# Designing a minibinder against a Pseudonocardiaceae metallophosphoesterase

The surface this binder covers is built mainly from two helices of the target, a metallophosphoesterase from Pseudonocardiaceae, along with a loop and a short piece of strand. The binder has 82 residues and is mostly helical. All structures and effects here come from computational prediction, and real binding may differ.

Target sequence: MATLTALVGPPGAGKTTARSWWPAAQVISLDDLRGALSRCGCPNDQDTTPIAVAAAFAAARHALTAGQDVLWDATNATTGRRDALLRLAAETGSGTAAVVLLPPLQVALARNAARSDSPCSCGWPRRVPADVVTSMHAAITADLPGLPAEGWGRTEIYREH

Starting binder: MSEEERRRERRRRWREERGYDLHENLRIFIRDYFNNPEDMREFARDFVAELRRTFPEEEREIVDFLTDILDRIVDELLEEEQ

The predicted pose of the binder on its target:
């Protein structure tokens, strides 16, 4: 039986490094899908997000139904986004894990600020604005006490780094 | 910008920009992601279902537009397999 592992964390939380913790899982990354499906080729075109999300769910459903473990690489900062993943896992008879990466806010901000900020024709910022990182960090922090009650088969929280 | 304004802008963008980059980008993604015609067909079906879940009822025309593109892509890729 396959497992859907959802990363939860703001930009700058170390989610890309954490991918290597599941070497046998198929990685489904919203950044990668936005880059693949956007007109501009950049991972930050938020107008592409709805189609990228739909493609991600379809790809994850296909993989989970085939017995392939999936690592869902996205911020997953809202309860609604996480609930949709739990429903997908239930529909495919898959196990679930939520892996929260939540370093101190200043660490996430510093890592995000170190990213390349090359211009893109799409008009969306290449680097996530610091206030967005701050808002996501706060939202995930606020959700931590209730996370186990959301219905995950496993919940792991990493605050160091 | 309000959520309704953003939905309106998405509908306009997809309608006005449809065809030249989106068709090719989706075709490349499906071809590269799946190894056989059965998986491509299954993915397209599931993708349409997810589009209906992702876009609200008010944006149904976007789903119809994307469905037409996906149908054409699947047909093209299946013909290339012959």
């Amino acid at each position: 039986m396959a497992t859907l592992t959802a990363l939860v964390g703001p930009p700058g939380a170390g989610k890309t490094t954490a991918r290597s913790w599941w070497p046998a899982a198929q990685v489904i990354s919203l950044d990668d899908l936005r880059g693949a499906l956007s007109r501009c080729g950049c991972p930050n075109d938020q107008d592409t997000t709805p189609i990228a999300v739909a493609a991600a769910f379809a790809a994850a459903r296909h993989a989970l139904t085939a017995g392939q473990d999936v690592l869902w690489d996205a911020t997953n900062a809202t309860t609604g986004r996480r609930d949709a993943l739990l429903r997908l896992a239930a529909e495919t008879g898959s196990g679930t894990a939520a892996v929260v990466l939540l370093p101190p806010l200043q660490v996430a901000l510093a890592r995000n600020a170190a990213r390349s900020d090359s211009p893109c024709s799409c008009g969306w910022p290449r680097r996530v604005p610091a206030d967005v990182v701050t808002s996501m960090h706060a939202a995930i922090t606020a959700d931590l006490p209730g996370l186990p009650a959301e219905g995950w088969g496993r919940t792991e929280i990493y605050r160091e780094h | 910008m309000s959520e309704e304004e953003r939905r309106r802008e998405r509908r306009r963008r997809w309608r006005e920009e449809r065809g030249y980059d989106l068709h090719e980008n989706l075709r490349i993604f499906i071809r590269d992601y799946f190894n056989n015609p059965e998986d491509m067909r299954e993915f397209a079906r599931d993708f349409v279902a997810e589009l209906r879940r992702t876009f609200p009822e008010e944006e149904r025309e976007i789903v119809d537009f994307l469905t037409d593109i996906l149908d054409r892509i699947v047909d093209e890729l299946l013909e290339e397999e012959q």

One target helix presents Leu33, Ala36 and Leu37, leading into a loop with Ser38 and Arg39. The other presents a nonpolar face of Pro50, Ile51, Ala54, Ala55, Phe57, Ala58 and Ala59, followed by Arg61 and His62. Each round makes substitutions in the parent, the best binder so far, and is judged against it.

## Round 1: Phe43Tyr

Problem: What does Phe43Tyr, in the binder's third helix, do to binding?

Solution: Predicted affinity stays about level. Phenylalanine lies on target Ala55, Ala58 and Ala59. Tyrosine keeps the last two contacts and hydrogen-bonds to the backbone of Ala55. A hydroxyl must shed water to make such a bond, which may cancel the benefit. The parent stands.

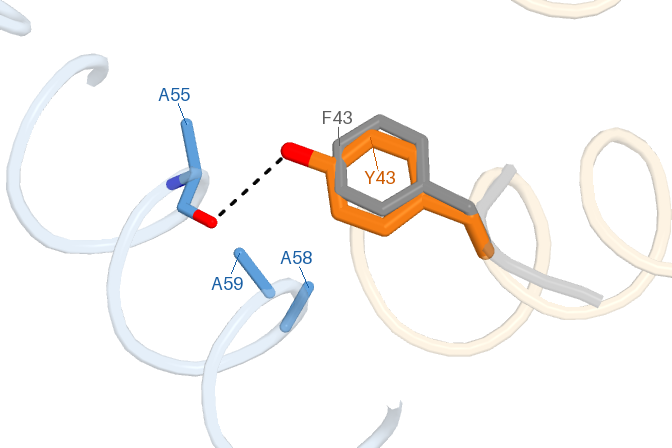
Phe43Tyr beside Ala55, Ala58 and Ala59, with the old side chain gray, the new one orange and target residues blue. Each close-up shows one of several predicted models, with close polar atoms joined by dashes; the discussion ignores those that don't recur across predictions.

## Round 2: Asn25Lys and Phe55Met

Problem: Suppose we combine Asn25Lys in the second helix with Phe55Met in a loop. What follows?

Solution: The pair has little effect on predicted binding and is set aside. Lysine preserves asparagine's hydrogen bond to the backbone of target Ser38 while also resting against Leu37 and Ser38. Methionine, flexible but still hydrophobic, takes over the ring's contact with target Pro50.

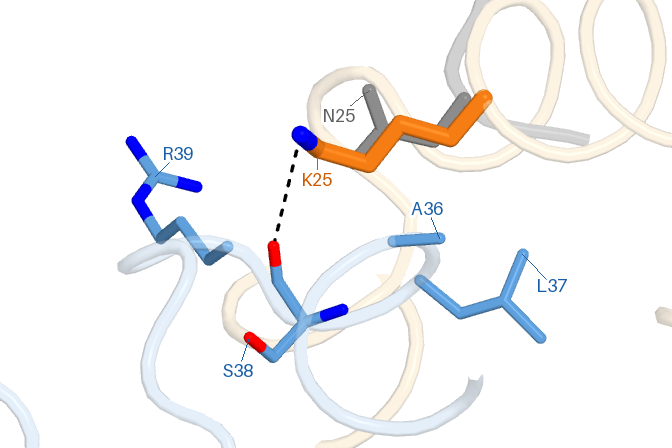
Asn25Lys with target Ala36, Leu37, Ser38 and Arg39.

## Round 3: Leu26Pro

Problem: How does the second helix respond to Leu26Pro?

Solution: Predicted affinity decreases sharply, so leucine stays. Proline still touches target Leu37, but the binder shifts, and its Asp46 loses contact with target Arg61. Proline lacks the amide hydrogen that helical bonding uses, so it may distort the helix here.

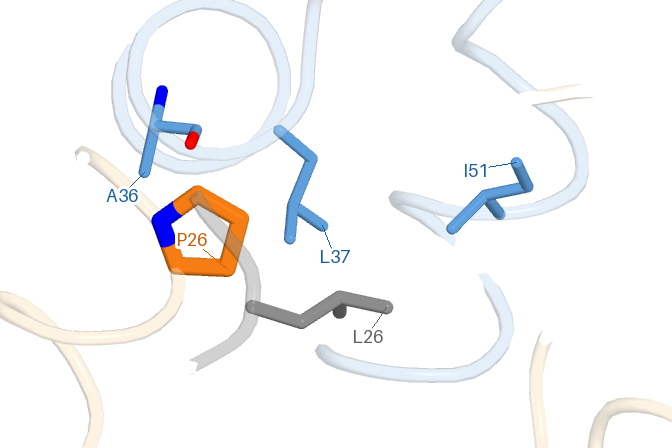
Leu26Pro with target Ala36, Leu37 and Ile51.

## Round 4: Asp39Ser

Problem: What comes of Asp39Ser, in the loop before the third helix?

Solution: This substitution is predicted to diminish binding and is dropped. Aspartate sits against target His62, whereas the shorter, uncharged serine only grazes it. The carboxylate is plausibly the better partner for the histidine ring.

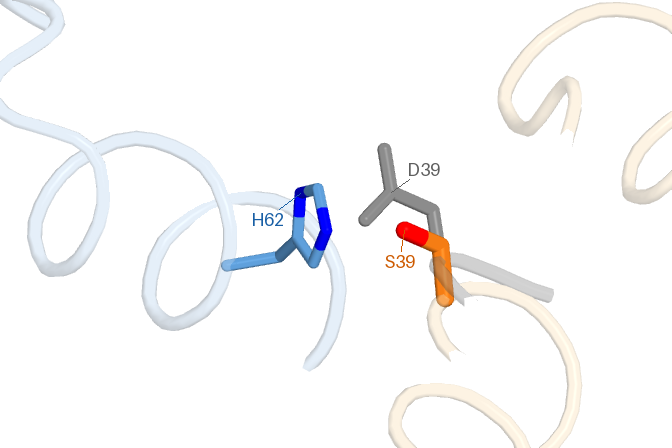
Asp39Ser beside target His62.

## Round 5: Phe29Tyr

Problem: Does Phe29Tyr, in the second helix, change anything?

Solution: Predicted binding is essentially unchanged, and the parent remains. Both rings lie against target Leu33, so the hydrophobic contact survives and the hydroxyl appears merely tolerated.

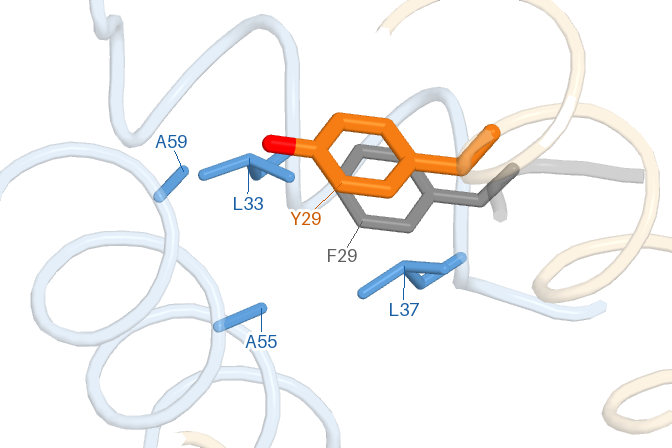
Phe29Tyr with target Leu33, Leu37, Ala55 and Ala59.

## Round 6: Tyr33Phe

Problem: One turn along, Tyr33Phe removes a hydroxyl. With what result?

Solution: Predicted affinity holds steady, and tyrosine is retained. It only brushes target Gln26, while phenylalanine settles against both Gln26 and Ala59. Closer contact evidently need not bring an advantage.

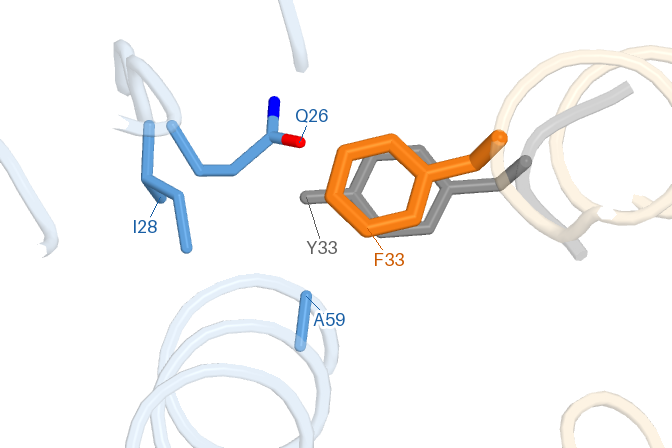
Tyr33Phe with target Gln26, Ile28 and Ala59.

## Round 7: Asn25Arg and Asp46Leu

Problem: What happens when Asn25Arg in the second helix accompanies Asp46Leu in the third?

Solution: Together they are predicted to boost binding, and this design becomes the parent. Asparagine hydrogen-bonds only to the backbone of target Ser38. Arginine bonds to the backbones of Ala36, Ser38 and Arg39 and lies along that whole stretch. Its several hydrogen-bond donors suit the carbonyls exposed where a helix ends.

Leucine keeps aspartate's contacts with target Ala58 and Arg61 and adds His62, probably covering their nonpolar parts better. Neither substitution is tested alone, so we cannot divide the credit.

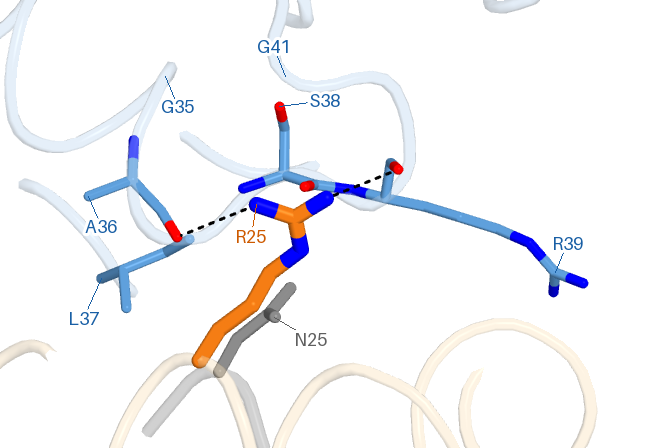
Asn25Arg with target Gly35, Ala36, Leu37, Ser38, Arg39 and Gly41.

## Round 8: Phe47Leu

Problem: How does the new parent fare with Phe47Leu in its third helix?

Solution: There is no appreciable change in predicted affinity, and the substitution is not kept. Leucine still covers target Ala54 and Ala55 but exchanges Ile51 for Ala58. Binder Leu22 picks up Ile51, which may compensate for the missing ring.

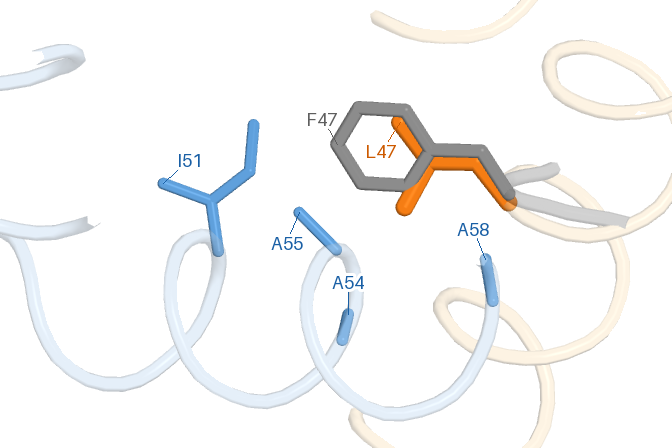
Phe47Leu with target Ile51, Ala54, Ala55 and Ala58.

## Round 9: Glu42Tyr

Problem: What if Glu42Tyr replaces an acid with a ring in the third helix?

Solution: Predicted binding comes out much the same, leaving the parent in place. Either side chain rests on target His62. Binder Phe43 loses target Ala55 and binder Phe47 loses Ile51, with no evident net cost.

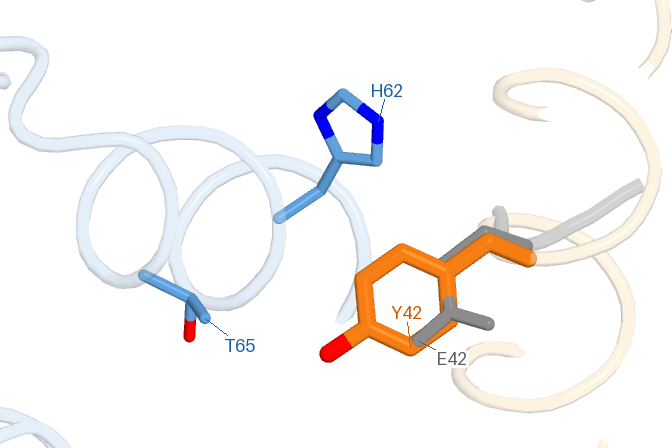
Glu42Tyr with target His62 and Thr65.

## Round 10: Asp39Arg

Problem: Asp39Arg reverses a charge in the loop. What is the effect?

Solution: Predicted affinity decreases, and aspartate is kept. In this parent it both touches and hydrogen-bonds to target His62. Arginine retains the touch without the bond, although binder Arg13 gains a contact with target Asp47. Taken with the serine result, this suggests that the carboxylate matters.

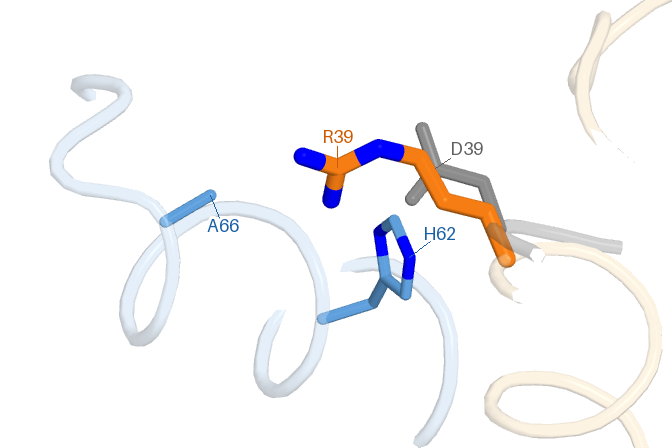
Asp39Arg with target His62 and Ala66.

## Round 11: Leu46Met and Glu50Arg

Problem: What do Leu46Met and Glu50Arg, a turn apart in the third helix, do together?

Solution: They are predicted to diminish binding greatly and are discarded. Methionine preserves leucine's contacts with target Ala58, Arg61 and His62. Arginine keeps glutamate's contacts with target Ala54 and Phe57 but loses Ala58 and the salt bridge to Arg61. The charge reversal is the likelier cause, though the pair cannot prove it.

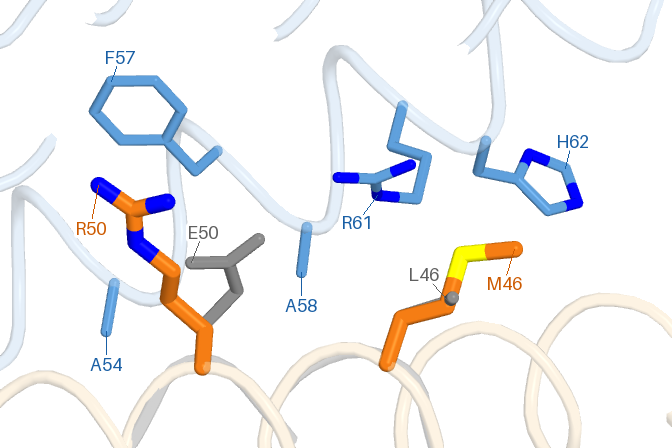
Leu46Met and Glu50Arg with target Ala54, Phe57, Ala58, Arg61 and His62.

## Round 12: Phe29His

Problem: Phe29His offers a different ring in the second helix. How does it compare?

Solution: Histidine lowers predicted affinity and is not adopted. It touches target Ala36 in place of Leu33, and binder Arg25 loses its packing against Leu37 and Ser38. Since tyrosine is tolerated, the likely difficulty is a ring too small and polar to cover Leu33.

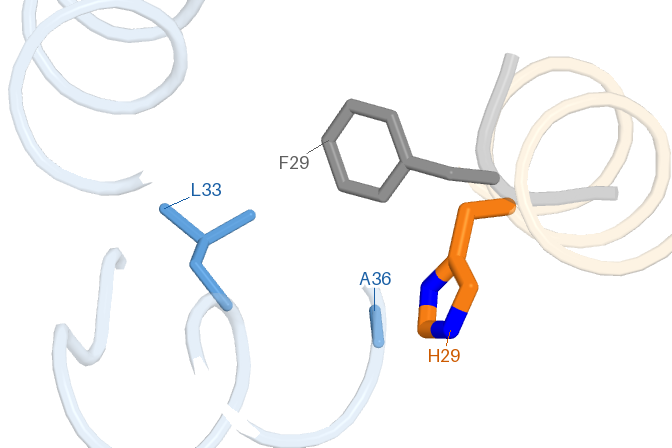
Phe29His with target Leu33 and Ala36.

## Round 13: Leu26Phe and Phe55Leu

Problem: Leu26Phe and Phe55Leu swap two hydrophobic residues between the second helix and a loop. What results?

Solution: Predicted affinity falls steeply, and the parent stays. Phenylalanine maintains the contact with target Leu37, but the new leucine scarcely reaches target Pro50, which binder Thr54 also loses. Binder Tyr33 gives up a hydrogen bond to target Gln26. Crowding at position 26, poorer coverage of Pro50, or both could be responsible.

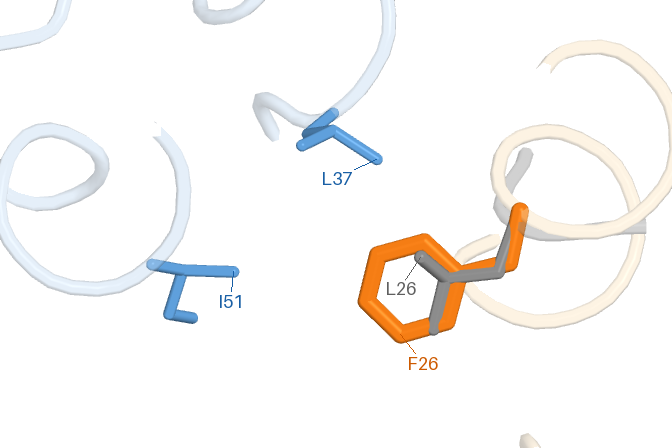
Leu26Phe with target Leu37 and Ile51.

## Round 14: Leu22Thr and Phe29Ser

Problem: What follows from Leu22Thr and Phe29Ser, both in the second helix?

Solution: A large decrease in affinity is predicted, so neither is kept. Position 22 makes only glancing contact with target Leu37 either way. Serine abandons target Leu33 and just skims Ala36, though binder Tyr33 now reaches Leu33. Losing the ring fits the histidine result, but threonine may also contribute.

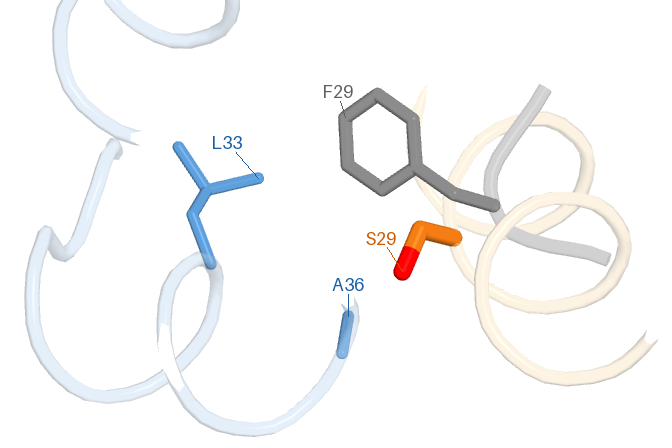
Phe29Ser with target Leu33 and Ala36.

## Round 15: Arg18Leu and Glu50Trp

Problem: How does the binder handle Arg18Leu, in a loop, alongside Glu50Trp in the third helix?

Solution: The pair is predicted to diminish binding severely and is dropped. In the parent, Arg18 forms a salt bridge with target Asp45 and a hydrogen bond with Thr48, while Glu50 pairs with target Arg61. Neither replacement can form a salt bridge. The variant has no reliably modelled placement on the target, so its contacts cannot tell us more.

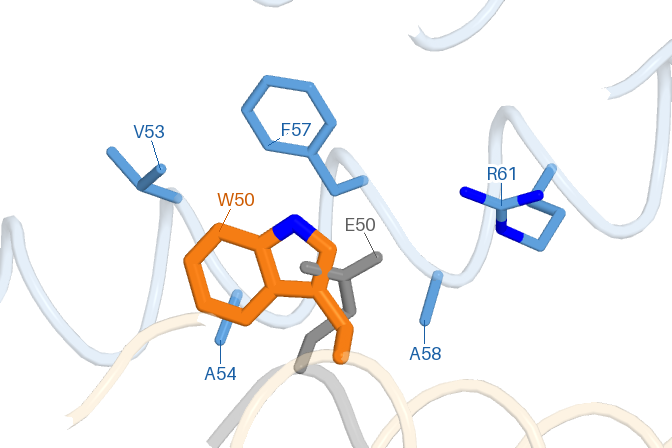
Glu50Trp with target Val53, Ala54, Phe57, Ala58 and Arg61.

## Round 16: Glu50Lys

Problem: What does Glu50Lys do on its own?

Solution: Predicted affinity decreases, and glutamate stays. Lysine still lies on target Ala54 and Phe57 but loses Ala58 and the Arg61 salt bridge, and binder Thr54 slips off Pro50. This single substitution supports the inference that position 50 needs an acid, as all three variants that remove it suggest.

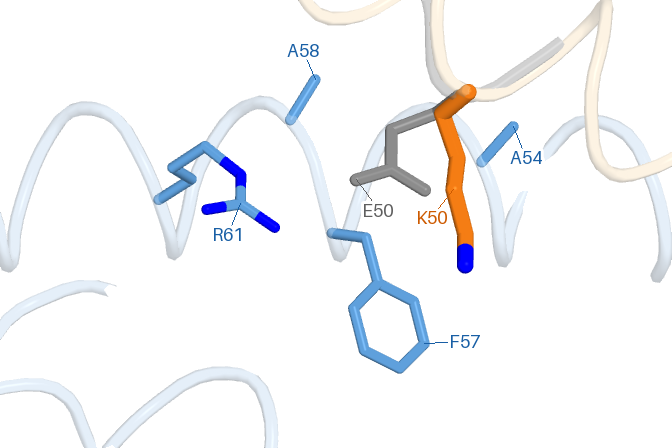
Glu50Lys with target Ala54, Phe57, Ala58 and Arg61.

## Round 17: Phe43Pro

Problem: What is the effect of Phe43Pro, early in the third helix?

Solution: Proline is predicted to boost binding and is carried forward. Phenylalanine covers target Ala55, Ala58 and Ala59, whereas proline makes no lasting target contact. Binder Phe29 now reaches Ala55 and Ala59, and binder Tyr33 trades its hydrogen bond to Gln26 for one involving the backbone. Binder Leu26, meanwhile, lets go of target Leu37.

Removing the ring may let the second helix settle onto the alanines, room that tyrosine would not provide. Proline is also generally easier to accommodate near the start of a helix.

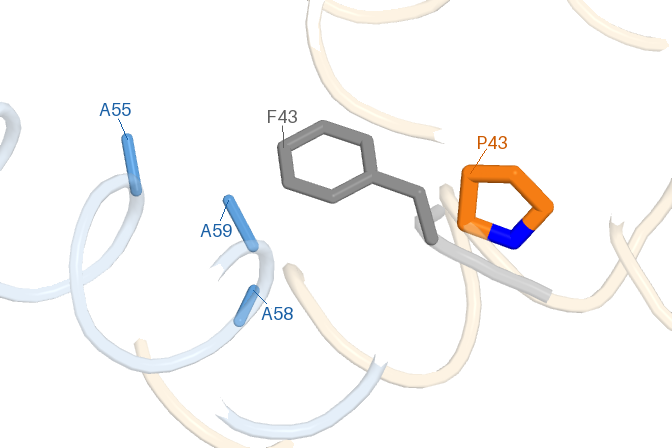
Phe43Pro with target Ala55, Ala58 and Ala59.

## What the target wants

The best design carries Asn25Arg, Phe43Pro and Asp46Leu. Its interface is confidently modelled, and its predicted affinity is far above that of the starting binder.

Final binder: MSEEERRRERRRRWREERGYDLHERLRIFIRDYFNNPEDMREPARLFVAELRRTFPEEEREIVDFLTDILDRIVDELLEEEQ

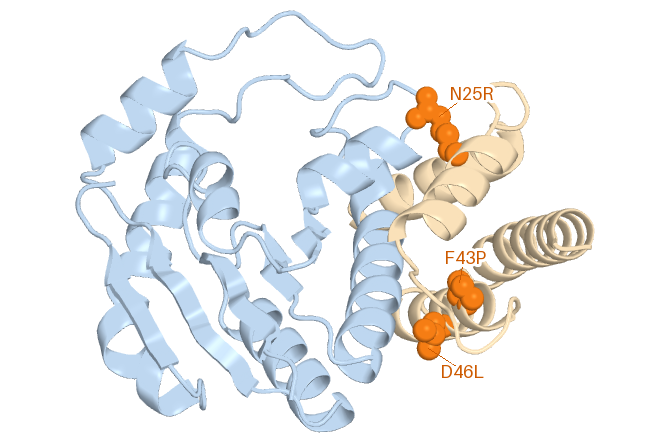
The final complex, with the target pale blue, the binder pale orange and side chains that differ from the start as orange spheres.

The predictions favor hydrophobic coverage of the target's nonpolar helices. Binder position 29 suits a large aromatic ring against Leu33, Ala55 and Ala59, with proline at 43 apparently making room. Position 47 accepts phenylalanine or leucine over Ala54 and Ala55, and binder Phe55 covers Pro50 and Ile51.

Around that core, they favor glutamate at 50 to pair with target Arg61, aspartate at 39, and the combination of Arg25, bonding to the target backbone near Ser38, with Leu46 against Ala58, Arg61 and His62.

They disfavor a positive charge at 50, small or strongly polar side chains at 29, serine or arginine at 39, proline at 26, and exchanging the residues at 26 and 55.